# A minibinder against a phage terminase small subunit

The target is a phage terminase small subunit from Staphylococcaceae, possibly just one domain of it. All structures and binding changes here come from a computer model judging predicted interfaces, and none is measured.

Target sequence: MAAAKTEKTKEQRIRTEYNRIKKSYKPLPKESMNVVEGLIKRAAFMRISLEDMEEDLMENGSVEMFSQSDNQIPYERERPVARLYNTMNGNYQKIIRELTSHLPKDVKEKLDSPEDIMTQFSKLRGDD

Starting binder sequence: SDEEARRELRRAAERLKSNPDDSEPFFFAALRAAMAGPPDDVVPALADVDFADFTAEDLSELITALRFFLEDDPQAQPVLERLRAALERLRQ

This is the structural model for those sequences.
Amino acid sequence: MAAAKTEKTKEQRIRTEYNRIKKSYKPLPKESMNVVEGLIKRAAFMRISLEDMEEDLMENGSVEMFSQSDNQIPYERERPVARLYNTMNGNYQKIIRELTSHLPKDVKEKLDSPEDIMTQFSKLRGDD
Amino acid sequence: SDEEARRELRRAAERLKSNPDDSEPFFFAALRAAMAGPPDDVVPALADVDFADFTAEDLSELITALRFFLEDDPQAQPVLERLRAALERLRQ
Repeated sequence: MAAAKTEKTKEQRIRTEYNRIKKSYKPLPKESMNVVEGLIKRAAFMRISLEDMEEDLMENGSVEMFSQSDNQIPYERERPVARLYNTMNGNYQKIIRELTSHLPKDVKEKLDSPEDIMTQFSKLRGDD
Repeated sequence: SDEEARRELRRAAERLKSNPDDSEPFFFAALRAAMAGPPDDVVPALADVDFADFTAEDLSELITALRFFLEDDPQAQPVLERLRAALERLRQ
């Protein structure tokens, strides 16, 4: 009986996030939109990727048992996803700061908090 | 910067040729370069890489990134098909 629903793919989630961010920039002139286009795409991709990595880390932890060969006793090391998460999250914060600097003045004045800017930006978009 | 990401990708590709087991640095460099924009260097750097040592997860992530960032670049299609074929082999 349960209806087979097509779950959103990662690509679909990224596109949805891209469109959500882009709405805040639509009033800008075309030249300004060209400048922010790459930042919007990176922000959307990173947001969704970070969410998936956070879920993975919550489920599986940040450490794994590793050995270079079957004959060696395994030892603990940081999982690759944990290293990627830390690197991408840092780059994401830099991208969000640059992206926010291009917002229209009325939107920028609402975001006069130095921290958690993207969370406030998302709330202004009215997303659930 | 975008130029720095492309230089790191080329260095990582050369290291991978010398040490095929060290795919993780190349994966990170490729992902970072794809996110930096549609640079002409990303597609050529991936064209010469043997993906046999890559995990299905890494291949899936690269495919997702390339489809999103380079979807409109016709030069990316052959690389995407190579990546998909490699991923399909791992799942058999």

The 92-residue binder meets a mostly helical site through its helices 2 and 4. From helix 2, Leu31 rests on target Phe45, Met35 on target Arg42 and Met46, and Phe28 on target Leu84. From helix 4, Ala65 and Phe69 also meet target Phe45, while Phe68 lies against target Ile14, Arg15 and Lys41. Binder Glu24, Glu61, Arg67 and Glu71 form salt bridges with target Arg83, Lys10, Glu11 and Arg15, respectively.

Each round mutates the running best, initially this design, and is compared with it.

## Helix 4 and the salt bridges

Q: What happens with methionine in place of Arg67 and valine in place of Phe69?

A: The modelled interface deteriorates. Arg67 pairs with target Glu11, and Phe69 lies against target Lys41, Arg42 and Phe45. The variant has no reliable pose. Losing either the charge or the ring could be responsible.

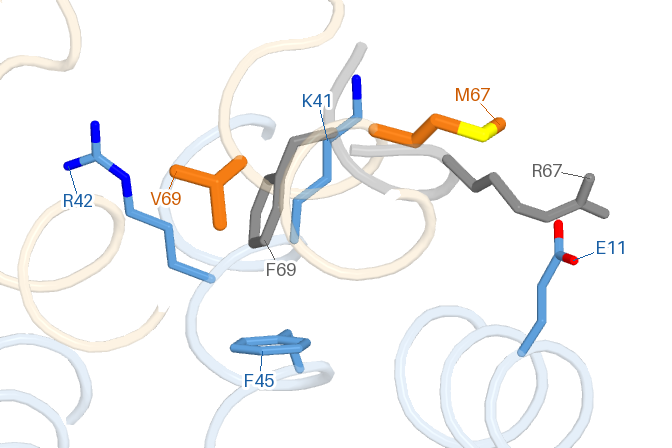
Methionine at binder position 67 and valine at 69 near target Glu11, Lys41, Arg42 and Phe45, with old side chains gray, new ones orange and target residues blue. Dashes in these pictures mark polar contacts in a single prediction; some don't hold up in repeat predictions, and the text doesn't count them.

Q: What about isoleucine in place of Glu24 and arginine in place of Glu61?

A: Predicted binding is reduced. These glutamates pair with target Arg83 and Lys10. Isoleucine cannot form a salt bridge and arginine may repel the lysine, but the model cannot place the variant with confidence.

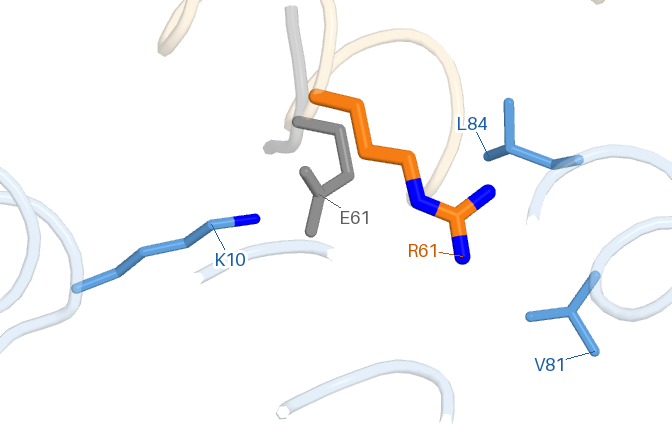
Arginine at binder position 61, with target Lys10, Val81 and Leu84.

Q: How does the binder fare with leucine in place of Glu61 and tyrosine in place of Phe69?

A: It is less likely to bind, by the model. Leucine gives up the charge facing target Lys10, and tyrosine adds a hydroxyl to the ring beside target Phe45. No dependable pose emerges, and either mutation could be the cause.

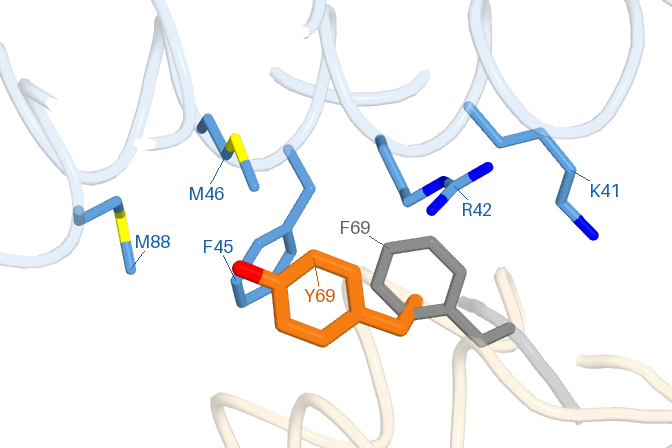
Tyrosine at binder position 69, overlaid on the earlier pose, near target Lys41, Arg42 and Phe45.

Q: What comes of leucine in place of Ala65, tryptophan in place of Phe68 and arginine in place of Glu71?

A: The combination is computed to be unfavorable. Ala65 sits against target Phe45, Phe68 both packs on target Lys41 and makes a backbone hydrogen bond with it, and Glu71 pairs with target Arg15. Crowding and charge repulsion are both plausible, though the variant's placement is uncertain.

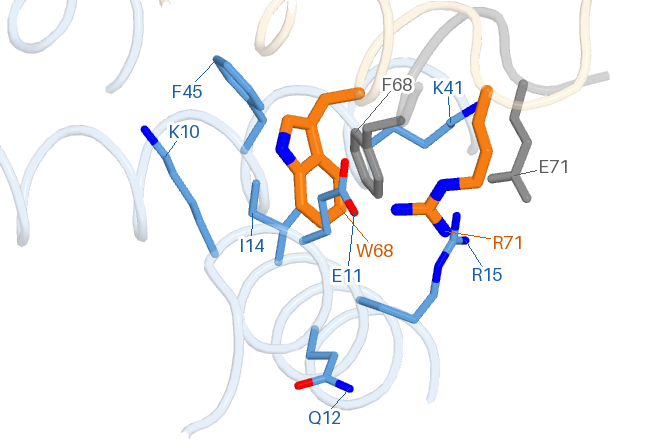
Tryptophan at binder position 68 and arginine at 71, overlaid on the earlier pose, near target Ile14, Arg15 and Lys41.

Q: And glutamate in place of Arg67, with tyrosine in place of Phe69?

A: The modelled interface deteriorates. An acid replaces the positive partner of target Glu11, which may turn attraction into repulsion. With the ring at 69 also altered and no trustworthy pose, the effects cannot be separated.

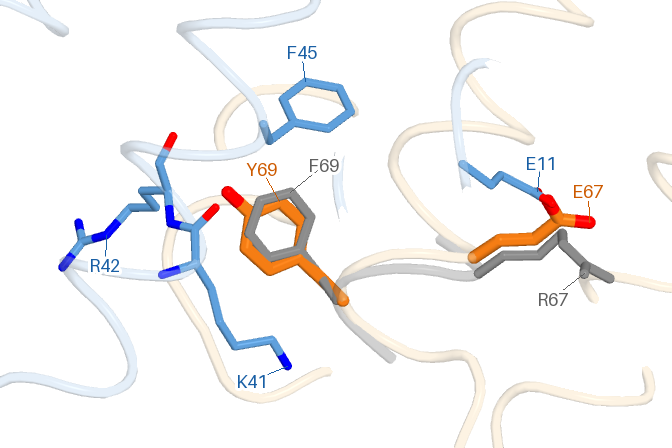
Glutamate at binder position 67 and tyrosine at 69, overlaid on the earlier pose, near target Glu11 and Phe45.

Q: What does tyrosine in place of Phe69 do alone?

A: Predicted binding is reduced, and the model finds no convincing pose. Phenylalanine fits against target Phe45 and the side chains of target Lys41 and Arg42. The added hydroxyl presumably lacks room or a hydrogen-bonding partner there. The starting design remains the running best.

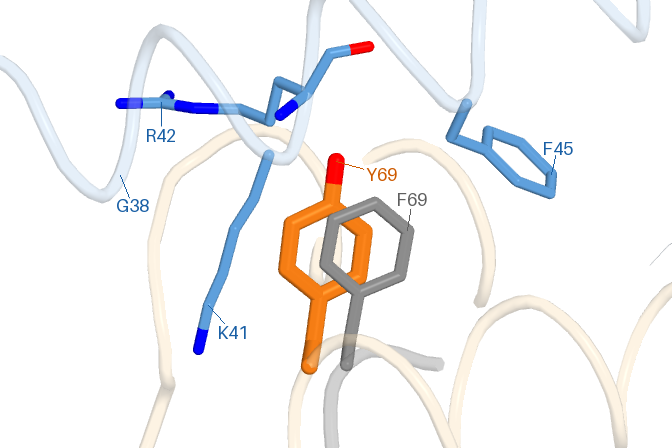
Tyrosine at binder position 69, with target Gly38, Lys41, Arg42 and Phe45.

Q: What follows from isoleucine in place of Thr64 and lysine in place of Arg67?

A: The modelled interface improves, and this becomes the running best. Thr64 only grazes the target, whereas Ile64 packs against target Lys10 and Glu11, probably along their nonpolar stems. Lys67 keeps the salt bridge to target Glu11 without arginine's packing, and binder Glu24 gains contact with target Pro80. Neither mutation is tested alone.

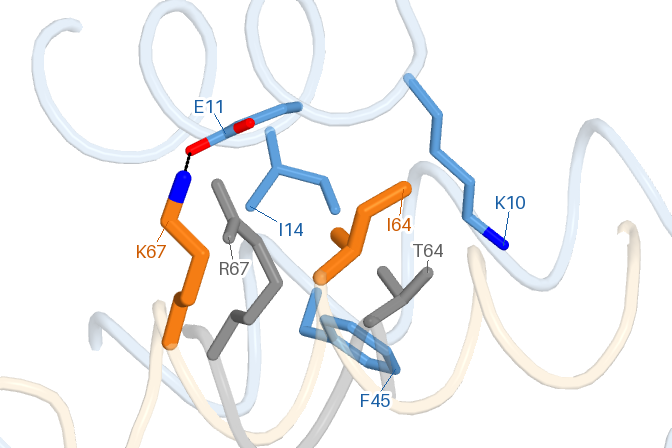
Isoleucine at binder position 64 and lysine at 67, with target Lys10, Glu11, Ile14 and Phe45.

## The face around target Phe45

Q: How does asparagine in place of Ala36 work with tyrosine in place of Phe69?

A: Predicted binding is sharply reduced. Ala36, on helix 2, has no lasting target contact, while Phe69 is central, and the variant cannot be reliably placed. Tyrosine is the likelier cause, given its result alone.

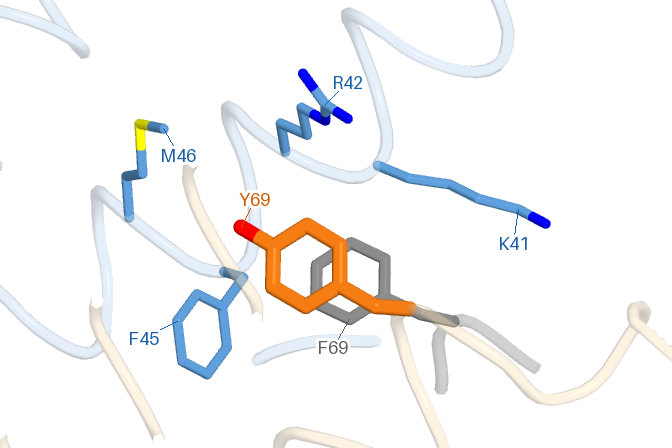
Tyrosine at binder position 69, with target Lys41, Arg42, Phe45 and Met46.

Q: What is the effect of asparagine in place of Met35?

A: The mutation is computed to be unfavorable. In the running best, Met35 covers target Phe45, Met46 and Met88, but Asn35 merely brushes target Arg42. A short, polar side chain seems a poor match for this hydrophobic patch.

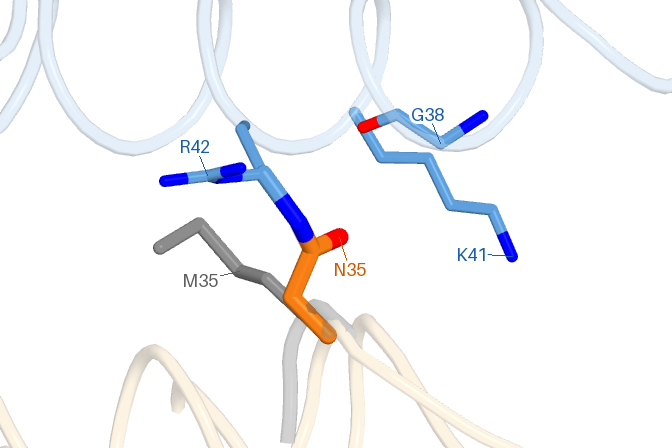
Asparagine at binder position 35, with the old binder overlaid on the new pose, near target Gly38, Lys41 and Arg42.

Q: What about isoleucine in place of both Phe68 and Glu71?

A: The binder is much less likely to bind, by the model, and has no clear pose. Phe68 spans target Ile14, Arg15, Lys41 and Phe45, a reach that branched isoleucine probably lacks. The charge pairing with target Arg15 is removed too, so the cause is unresolved.

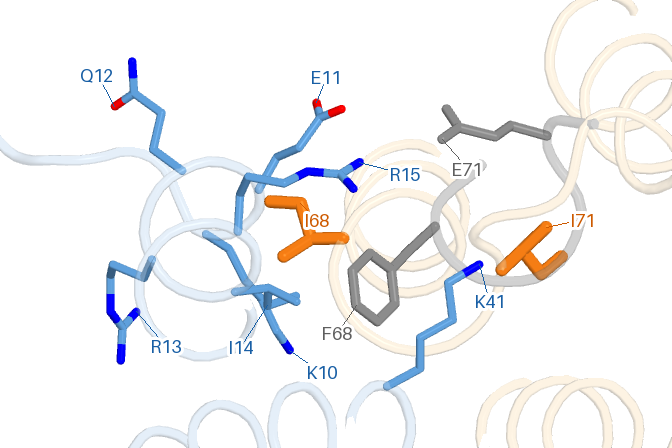
Isoleucine at binder positions 68 and 71, overlaid on the earlier pose, near target Ile14, Arg15 and Lys41.

Q: What happens with just tyrosine in place of Phe68?

A: The modelled interface deteriorates severely, leaving no dependable pose. Only a hydroxyl is added to the ring lying between target Ile14, Lys41 and Phe45. Together with the tryptophan and isoleucine variants, this suggests a site closely fitted to phenylalanine.

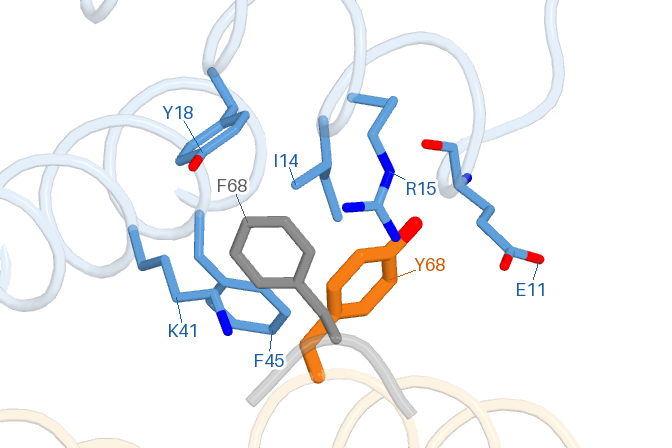
Tyrosine at binder position 68, overlaid on the earlier pose, near target Ile14, Tyr18, Lys41 and Phe45.

## Helix 2 and its neighboring loops

Q: What results from lysine in place of Asp21 and glutamine in place of Phe28?

A: Predicted binding is improved, and both mutations enter the running best. Loop position 21 has no steady target contact before or after. Phe28 packs against target Leu84, while Gln28 only skims target Pro80. These contacts do not explain the gain, but the ring appears dispensable.

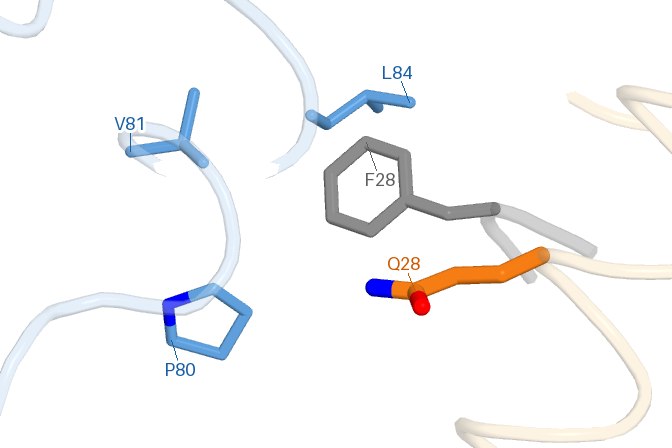
Glutamine at binder position 28, with target Pro80, Val81 and Leu84.

Q: How does the design respond to asparagine in place of both Met35 and Ala36?

A: The pair is computed to be strongly unfavorable. Methionine's packing on target Phe45, Met46 and Met88 gives way to faint contact with target Arg42 and Met46, and binder Leu31 loses its hold on target Phe45. Position 36 just grazes target Arg42 either way, which points to position 35 as the likelier cause.

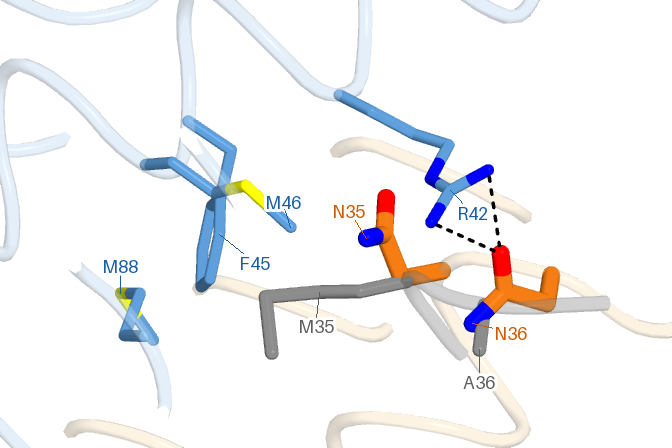
Asparagine at binder positions 35 and 36, with target Arg42, Phe45, Met46 and Met88.

Q: What about aspartate in place of Pro25, asparagine in place of Ala36 and leucine in place of Phe51?

A: The binder is more likely to bind, by the model, and all three are carried forward. Unlike proline, Asp25 engages the target, forming a salt bridge with its Arg83. Position 36 still only brushes target Arg42, and loop position 51 makes no steady contact. The new charge pair may help, but no variant isolates it.

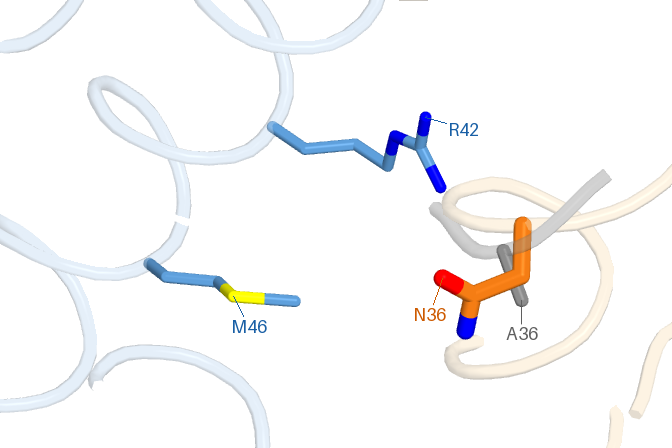
Asparagine at binder position 36, with target Arg42 and Met46.

## Helix 3 and the central interface

Q: What comes of asparagine in place of Met35 with serine in place of Asp40?

A: Predicted binding is greatly reduced. Asn35 makes a backbone hydrogen bond with target Arg42 and packs on target Met46, but loses methionine's contact with target Phe45. Binder Gln28 also loses the packing it has by now on target Leu84. Position 40, on helix 3, has no steady contact either way. The hydrogen bond apparently cannot replace the hydrophobic cover.

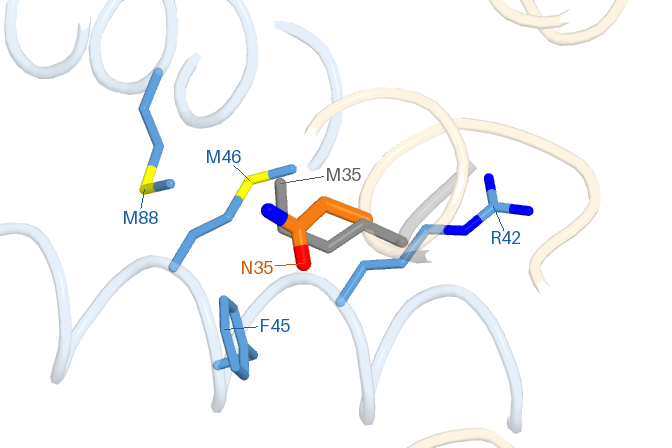
Asparagine at binder position 35, with target Arg42, Phe45, Met46 and Met88.

Q: What does leucine in place of Val43 do?

A: The modelled interface improves, giving a new running best. Neither side chain at this helix 3 position holds a target contact. Elsewhere, binder Lys67 gains packing on target Glu11, and binder Glu71 loses a salt bridge it has formed with target Lys41. Leucine suits helices better than valine and may steady the fold, but the contacts offer no direct explanation.

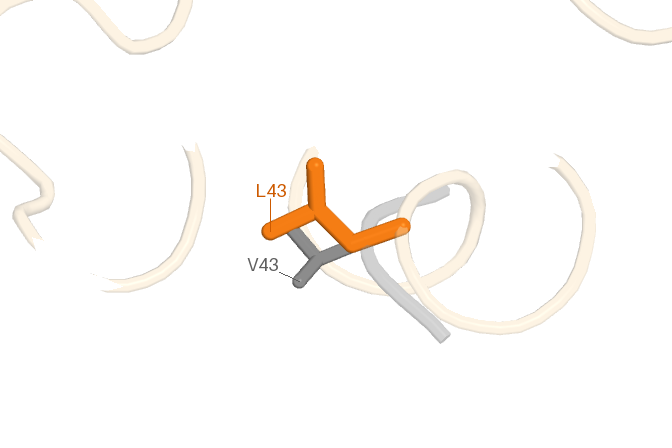
Leucine at binder position 43, with no target residue close enough to show.

Q: And asparagine in place of Arg32?

A: Predicted binding is essentially unchanged, and the mutation is not kept. Neither residue at this helix 2 position steadily touches the target. Binder Leu31 loses contact with target Leu84, at no evident cost.

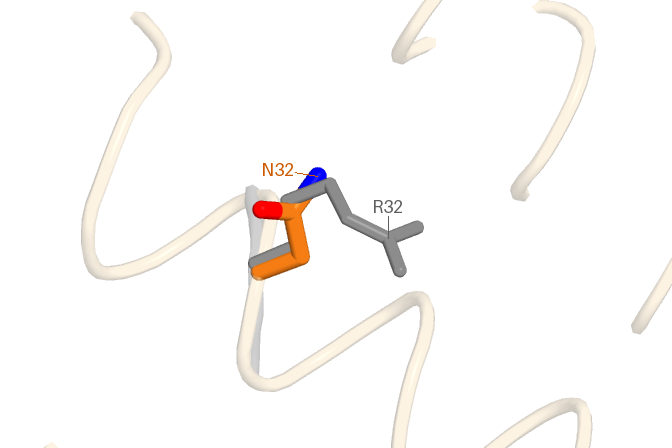
Asparagine at binder position 32, with no target residue close enough to show.

Q: What happens with asparagine in place of Met35 and tyrosine in place of Phe69?

A: The pair is computed to be highly unfavorable, and no reliable pose is found. Both original side chains press on target Phe45, and each mutation is unfavorable alone. Together they probably make that nonpolar contact too polar.

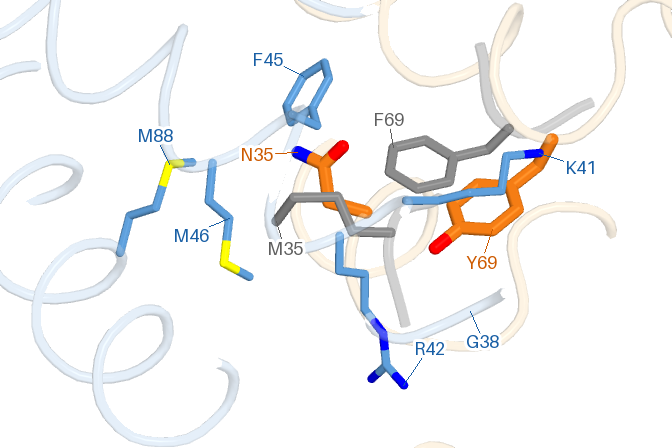
Asparagine at binder position 35 and tyrosine at 69, overlaid on the earlier pose, near target Arg42, Phe45 and Met46.

## What the target wants from a binder

The best design overall carries Lys21, Asp25, Gln28, Asn36, Leu43, Leu51, Ile64 and Lys67. Its predicted binding is greatly improved over the start, and its interface is modelled with confidence.

Final binder sequence: SDEEARRELRRAAERLKSNPKDSEDFFQAALRAAMNGPPDDVLPALADVDLADFTAEDLSELIIALKFFLEDDPQAQPVLERLRAALERLRQ

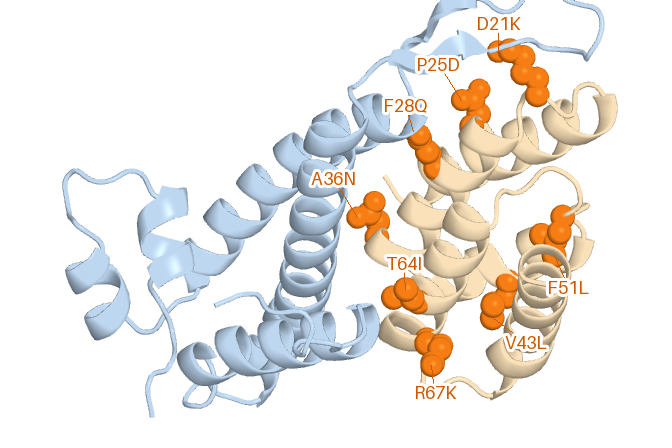
The whole final complex, with the target pale blue, the binder pale orange and side chains that differ from the start as orange spheres.

The predictions favor a nonpolar center around target Phe45, built from binder Leu31, Met35, Ala65, Phe68 and Phe69. The clearest preferences are methionine at 35, which also covers target Met46, and phenylalanine at 68 and 69, both against target Lys41.

Around that center, they favor an acid at binder position 61 for target Lys10 and a positive side chain at 67 for target Glu11, with isoleucine at 64 against both, though these positions change only in combinations. Polar side chains fit along helix 2: in the final model, Gln28 hydrogen-bonds to the backbone of target Pro80 and Asn36 to target Arg42. The salt bridges to target Arg83 and Arg15 do not persist, so they seem less essential.

By the model, a binder should avoid asparagine at 35 and tyrosine at 68 or 69, and probably also other replacements of those rings and charge reversals at 61 or 67.